# Design review: a nanobody against ThiS

The target was the thiamine biosynthesis protein ThiS from Desulfosarcina alkanivorans.

Target sequence: MPGGVRGGGREAPLYSIGQLPLGAKIQGNGSVEETMDIQLNGRRTSVATGTTIGDLIRAKDLDPTTVVVERNLAIVASADWDRITLQGNDTLEILRFVGGG

Starting nanobody (VHH), numbered sequentially along the chain: QVQLQESGGGLVAAGGSLRLSCAASGNIYRILQMGWYRQAPGKERELVASILVIGGTNYADSVKGRFTISRDNAKNTVYLAMASLKPEDTAVYYCAAGIRLRPGGGSLGLNTRQYWGQGTQVTVSS

Computed backbone of the complex, before any changes:
Amino acid sequence: MPGGVRGGGREAPLYSIGQLPLGAKIQGNGSVEETMDIQLNGRRTSVATGTTIGDLIRAKDLDPTTVVVERNLAIVASADWDRITLQGNDTLEILRFVGGG
Amino acid sequence: QVQLQESGGGLVAAGGSLRLSCAASGNIYRILQMGWYRQAPGKERELVASILVIGGTNYADSVKGRFTISRDNAKNTVYLAMASLKPEDTAVYYCAAGIRLRPGGGSLGLNTRQYWGQGTQVTVSS
Repeated sequence: MPGGVRGGGREAPLYSIGQLPLGAKIQGNGSVEETMDIQLNGRRTSVATGTTIGDLIRAKDLDPTTVVVERNLAIVASADWDRITLQGNDTLEILRFVGGG
Repeated sequence: QVQLQESGGGLVAAGGSLRLSCAASGNIYRILQMGWYRQAPGKERELVASILVIGGTNYADSVKGRFTISRDNAKNTVYLAMASLKPEDTAVYYCAAGIRLRPGGGSLGLNTRQYWGQGTQVTVSS
């Protein structure tokens, strides 16, 4: 490995793993994939471009049988989550129903 | 407010069947989930079965293959068909309905509420 190859990947901004936007991946040169903003449960949230609803649910480690997702005020069935790519300024509500009162 | 009325509980021999019903009334248009929970003496309340408005179902491992949850939208009623009952199924069974709070009303776990019925006793004898 030439030392010049090592130096080429340090010119881009880098995130620590704990600070990556939701759904972001670090590319092999250390750069962060392109991101966009959505509203998630009333909070502006940065996600990687190309993130699906399914990706988001998996990243949050949520059980699909216990959650309802609304995108732009319309319920999205879990069977459709992997087919729906989030768009900039989408409004997403994740509603989890848990046992016990 | 949502009101829930359970029925169908009782005493049944092991191996028998029961069908629980839970009718919802009141402000029902915001219900997104209904389910059955149970609590045996000295134990915490546990999920038995739930159904989402979009039709997703969830069952406790201990009841899979024996219990079936279903919903009748015209009657705003959820049912729990219980077959092959065991003494371990003895508990008070509670109906619950989950509603959405208004959009943007809070973080995950803070944007929903559950309403509970009074409970119905199911007793399975040996």

All structures and binding outcomes here were computed, not measured.

## L52→S

The binder's L52, in CDR2, rested against target T65 and V68. With L52→S logged, predicted affinity worsened sharply, and the starting design remained the incumbent. The variant had no reliable pose. Small, polar serine probably could not replace leucine's nonpolar cover over V68.

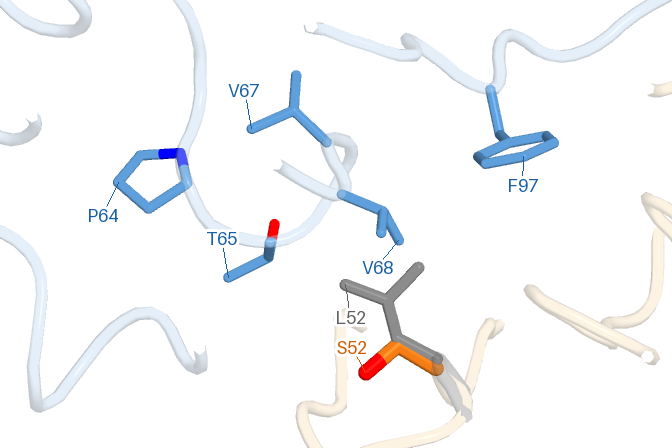
L52→S laid onto the earlier pose, with the old side chain gray, the new one orange and target P64, T65, V67, V68 and F97 blue. Throughout, dashed lines are the polar contacts of just the one model drawn; the discussion ignores those that don't recur across predictions.

## L32→V + Q33→I

In CDR1, L32 contacted target V68 and F97, while Q33 lay against F97. Predicted binding under L32→V + Q33→I was severely impaired, and the pair was dropped. Its placement on the target was uncertain. Valine may have been too short at 32, but neither change was isolated.

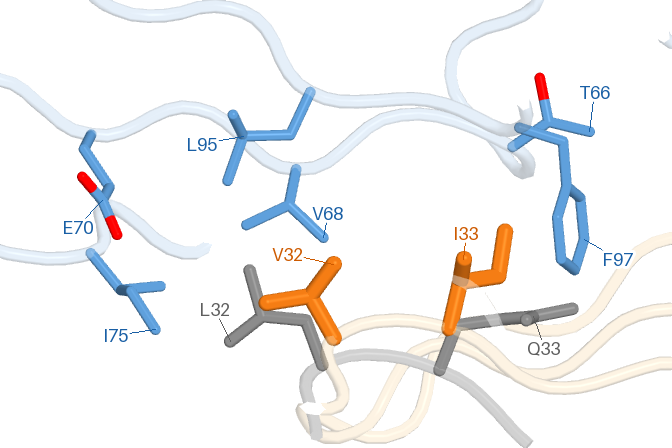
L32→V + Q33→I, with target T66, V68, E70, I75, L95 and F97.

## I99→V

I99, in CDR3, only grazed target F97. With I99→V engineered in, the nanobody was predicted to be a looser partner, so the incumbent stayed. No dependable pose emerged, and such a marginal contact did not explain the loss.

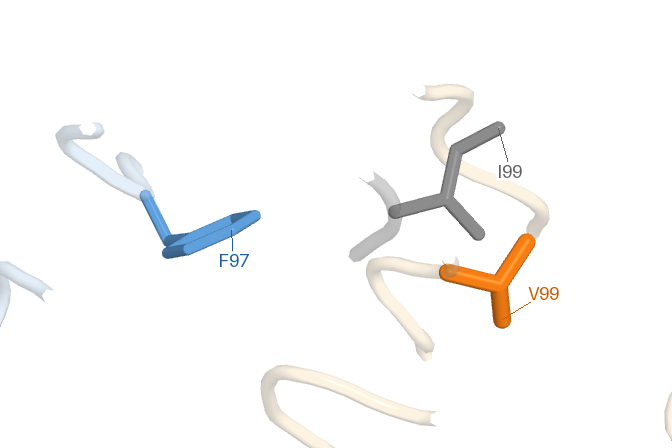
I99→V laid onto the earlier pose, with target F97.

## N58→K

N58, in CDR2, sat just within reach of target D63, T65 and T66. Introduced into the incumbent, N58→K produced a predicted gain in binding and was carried forward. K58 formed a salt bridge with target D63 and leaned on T66, while binder P103 lost contact with target L73. Lysine's reach and positive charge plausibly suited this acidic spot, at least in this version of the interface.

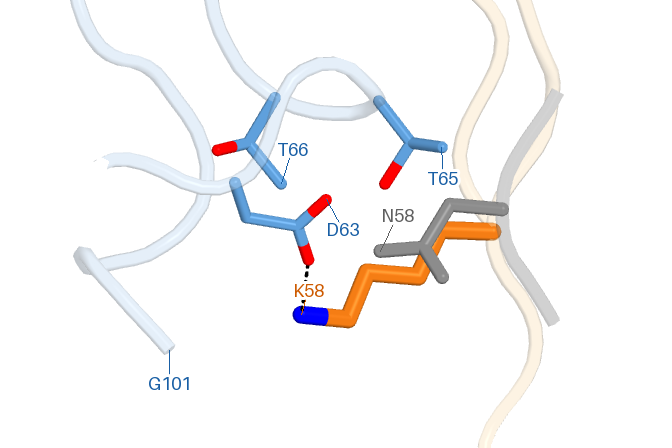
N58→K, with target D63, T65, T66 and G101.

## G98→I

G98, in CDR3, made only glancing contact with target F97. Once G98→I was logged, computed affinity worsened greatly, and the change was set aside. The complex could not be modelled with confidence. A branched side chain may not have fitted among the binder's neighboring residues as they then stood.

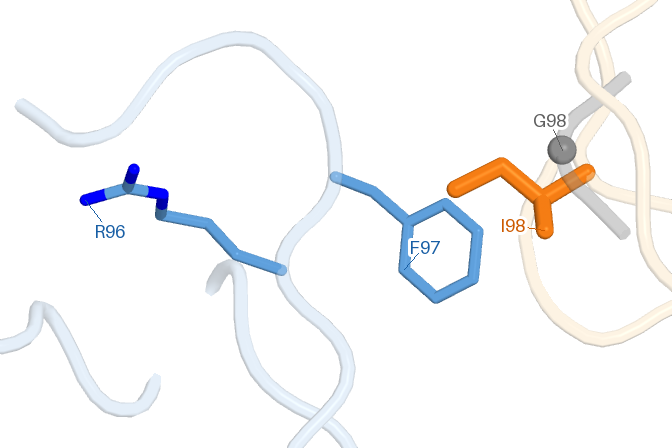
G98→I laid onto the earlier pose, with target R96 and F97.

## G56→S

G56, in CDR2, brushed target T65. Modelled binding under G56→S was strongly impaired, leaving the incumbent in place. The variant found no convincing pose, and the old contact offered no explanation.

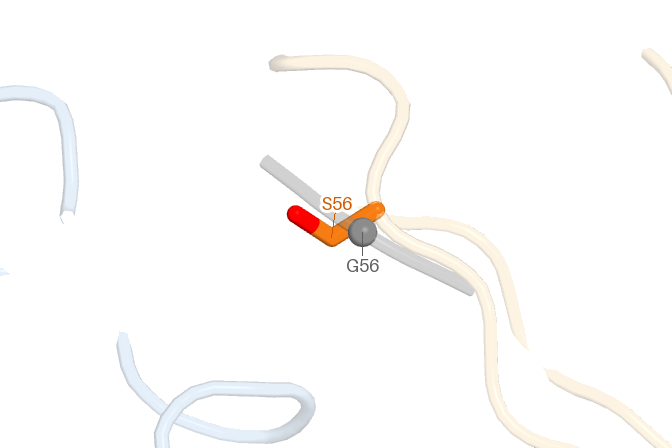
G56→S laid onto the earlier pose, with no target residue close enough to draw.

## G106→Y

G106, in CDR3, lay at the fringe of target N41. Engineering in G106→Y gave the target a much looser predicted partner, and the variant was discarded. Y106 still only skimmed N41, while the pose shifted and binder L108 came away from target L95. The ring may have disturbed a flexible, glycine-rich loop without adding useful packing.

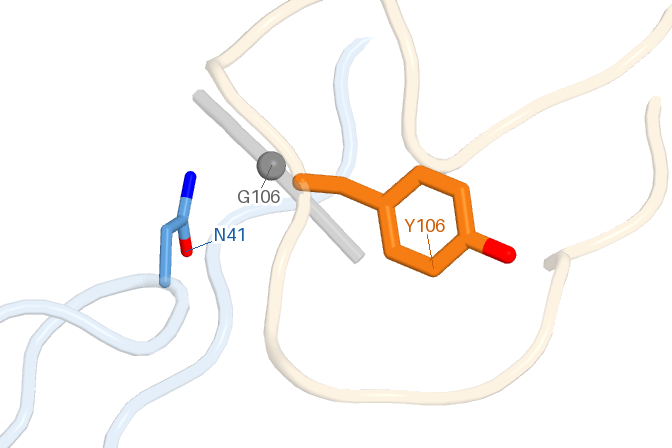
G106→Y, with target N41.

## N111→W

N111, in CDR3, hydrogen-bonded to the backbone of target I94 and contacted L95. Placed in the incumbent, N111→W produced a large predicted loss in binding and was not kept. No trustworthy pose resulted. Tryptophan was probably too bulky to reproduce asparagine's close approach to the target backbone.

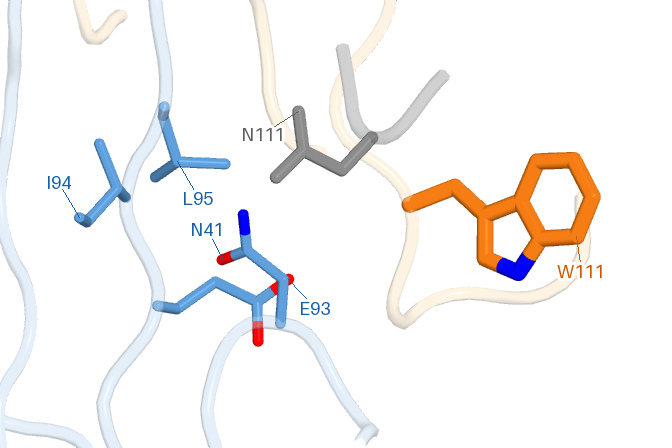
N111→W laid onto the earlier pose, with target N41, E93, I94 and L95.

## Q33→I + G98→I

Binder Q33 in CDR1 lay against target F97, which G98 in CDR3 scarcely reached. With Q33→I + G98→I logged, predicted affinity improved greatly, and this variant became the incumbent.

I33 packed against target V68, R96 and F97, and I98 against F97. The pose shifted: binder L32 traded target V68 and F97 for L95, framework Y37 gained target F97 and G100, and binder I54 left target A77. The isoleucines probably formed a hydrophobic pocket for the F97 ring. Each had appeared in a much poorer variant, G98→I on its own, which suggested that they worked together.

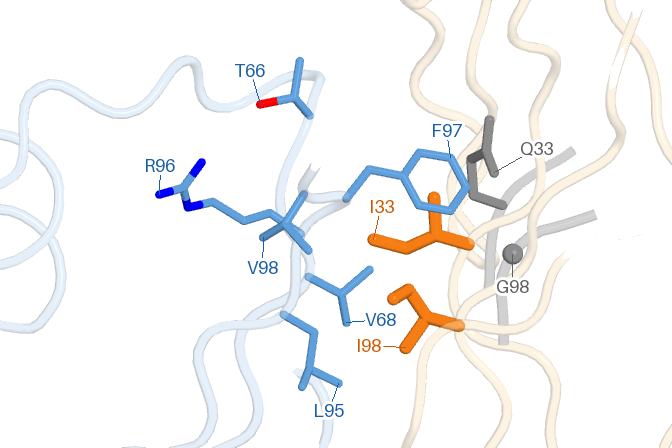
Q33→I + G98→I, with target T66, V68, L95, R96, F97 and V98.

## L32→F

In the new pose, CDR1's L32 rested on target L95. Predicted binding under L32→F was improved, and the change joined the incumbent. F32 kept L95 and extended to target E70 and I75. The broader ring likely covered nonpolar surface that leucine had left exposed.

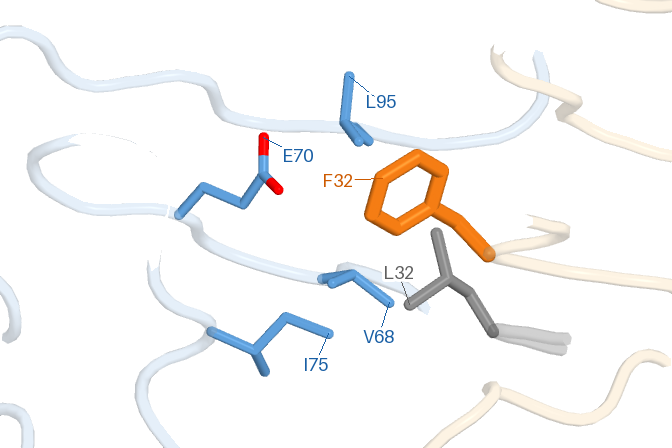
L32→F, with target V68, E70, I75 and L95.

## G104→S

G104, in CDR3, now only brushed target L73. With G104→S engineered in, the nanobody was predicted to be an essentially unchanged partner, and the incumbent was retained. S104 made no lasting target contact, so this part of the loop apparently contributed little.

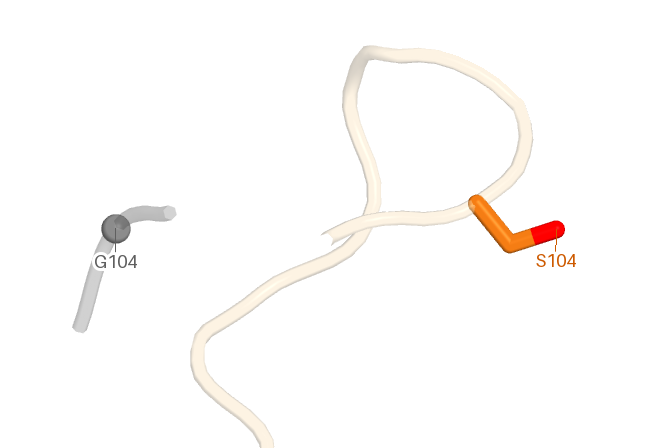
G104→S, with the old binder laid onto the new pose and no target residue close enough to draw.

## I33→Q

I33, in CDR1, was seated against target V68, R96 and F97. Introduced into the incumbent, the reversion I33→Q produced a large loss in computed binding, so isoleucine stayed.

Q33 retained only F97, and the pose moved. Binder Y37 and L47 lost target F97, and binder F32 swapped target I75 for F97. Binder R30 gained contact with target I75 and a hydrogen bond to the L73 backbone, evidently too little to compensate. This variant isolated I33's contribution: beside I98, a polar amide seemed unable to complete the hydrophobic pocket.

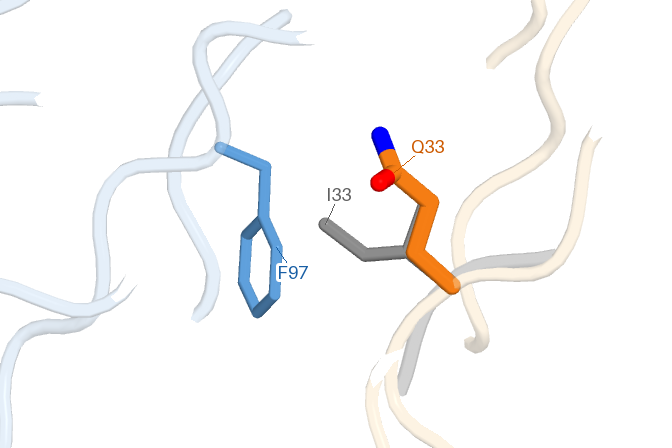
I33→Q, with the old binder laid onto the new pose and target F97 drawn.

## K58→N

K58, in CDR2, paired with target D63 and lay against T66. When the reversion K58→N was logged, predicted affinity was roughly maintained, and the incumbent kept its lysine. N58 gave up the salt bridge but held T66 and hydrogen-bonded to target T65. That bond may have compensated, or the charge pair may have mattered less once the packing around target F97 had developed.

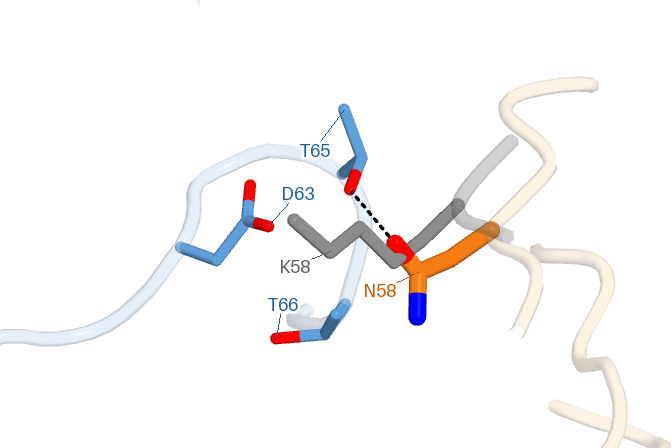
K58→N, with target D63, T65 and T66.

## S50→D

S50, in CDR2, bordered target F97. Modelled binding under S50→D was impaired, and the change was dropped. D50 still touched F97, but the pose shifted and binder V53 met target V68. Burying a carboxylate beside an aromatic ring probably cost more than the new contact returned.

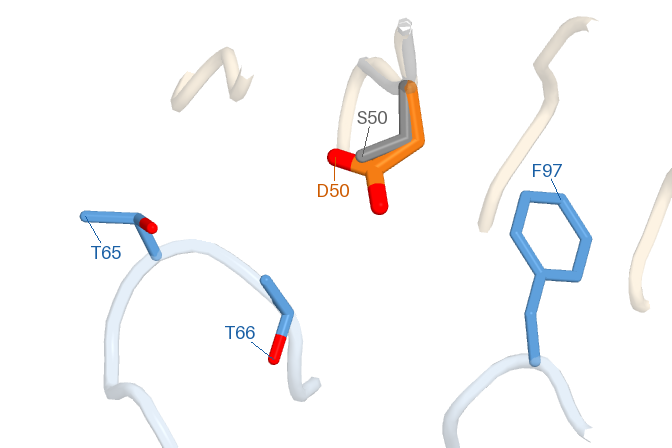
S50→D, with the old binder laid onto the new pose and target T65, T66 and F97 drawn.

## G56→I

CDR2's G56 still made only faint contact with target T65. Engineering in G56→I left the target with a predicted partner of about the same strength, so the incumbent stood. I56 settled against T65 without evident benefit. Glycine was therefore not required in this background, and crowding alone seemed an unlikely explanation for the earlier serine result.

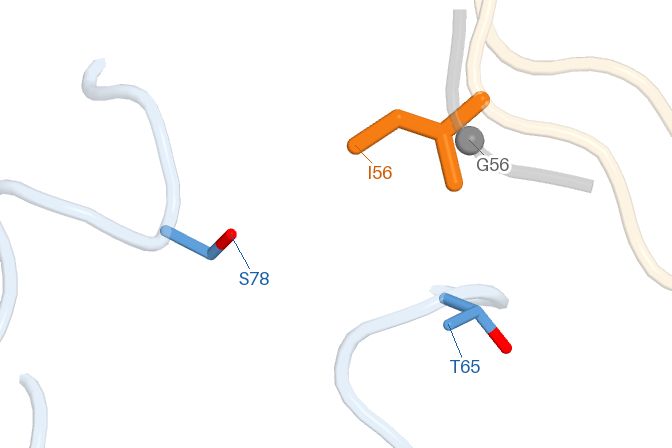
G56→I, with target T65 and S78.

## L52→F + G105→H

L52, in CDR2, spanned target T65, T66, V67 and V68, while G105 in CDR3 grazed L73. Introduced together, L52→F + G105→H produced no net change in predicted binding and were not adopted.

F52 kept T66 and V68, and H105 had no persistent target contact. Binder V53 gained target I75, and binder K58 hydrogen-bonded to target T65. Phenylalanine plausibly preserved the nonpolar cover that serine had lacked, although the two changes could have offset each other.

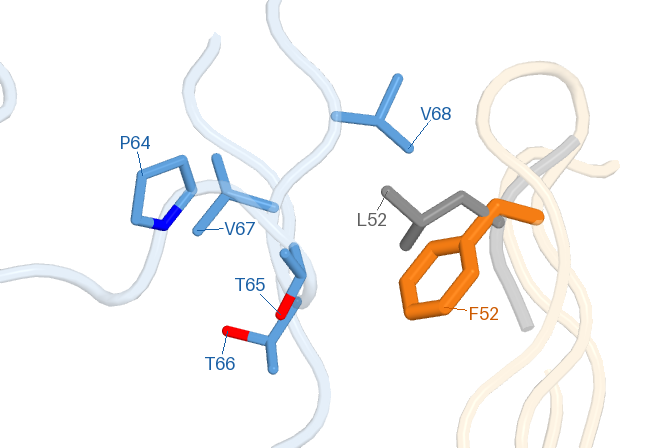
L52→F, with target P64, T65, T66, V67 and V68.

## R113→K

R113, in CDR3, had no stable contact with the target. With R113→K logged, computed affinity was maintained, and the incumbent was unchanged. K113 was similarly unengaged, so little was likely at stake in exchanging one positive side chain for another.

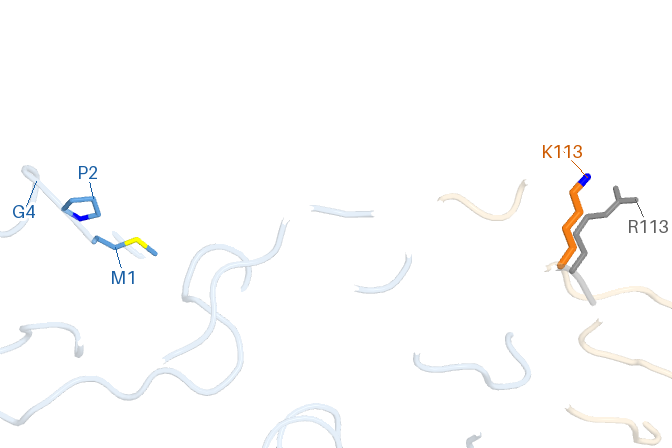
R113→K, with target M1, P2 and G4.

## L32→F + Q33→I + N58→K + G98→I

The best design overall carried these four changes. It was predicted to bind far better than the starting nanobody, with a confidently modelled interface.

Final sequence: QVQLQESGGGLVAAGGSLRLSCAASGNIYRIFIMGWYRQAPGKERELVASILVIGGTKYADSVKGRFTISRDNAKNTVYLAMASLKPEDTAVYYCAAIIRLRPGGGSLGLNTRQYWGQGTQVTVSS

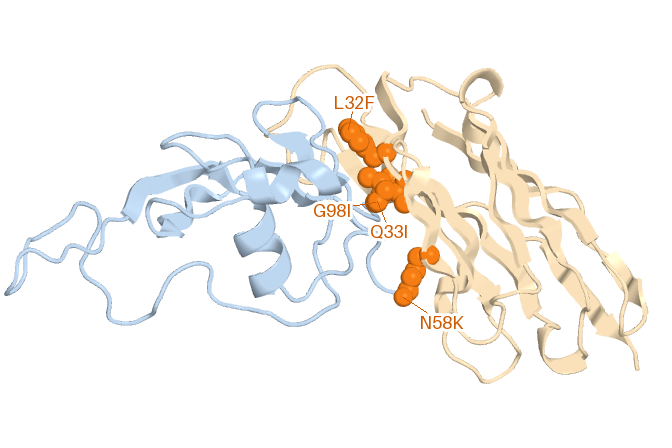
The final complex, with the target pale blue, the binder pale orange and side chains that differ from the start as orange spheres.

## What the predictions favored

Above all, the predictions favored a largely hydrophobic enclosure for target F97. Binder I33 and I98 supplied it alongside framework Y37 and L47, with S50, A96 and Q114 also lining it. The isoleucines were best kept together, since I98 fared badly with glutamine at 33. Position 50 did better with small, neutral serine than with aspartate.

Beside this pocket, the models preferred an aromatic residue at binder 32 over target E70, I75 and L95, and a sizeable hydrophobe at binder 52 over target T66 and V68. At the polar margin, binder K58 paired with target D63, although asparagine eventually served about as well. Binder R100 formed a salt bridge with target E70, T112 contacted target L95, and Q114 hydrogen-bonded to the target's V98 backbone. Binder Y37 and R45 met the target's tail at G100. These last contacts were never probed by substitution.

Changes at binder 104, 105 and 113 brought no predicted gain, nor did isoleucine at 56. In the earlier backgrounds, the predictions disfavored serine at binder 52 or 56, valine at 99, and large aromatics at 106 or 111. Several of those positions hardly touched the target, so a faint contact did not mean that a residue could be changed freely.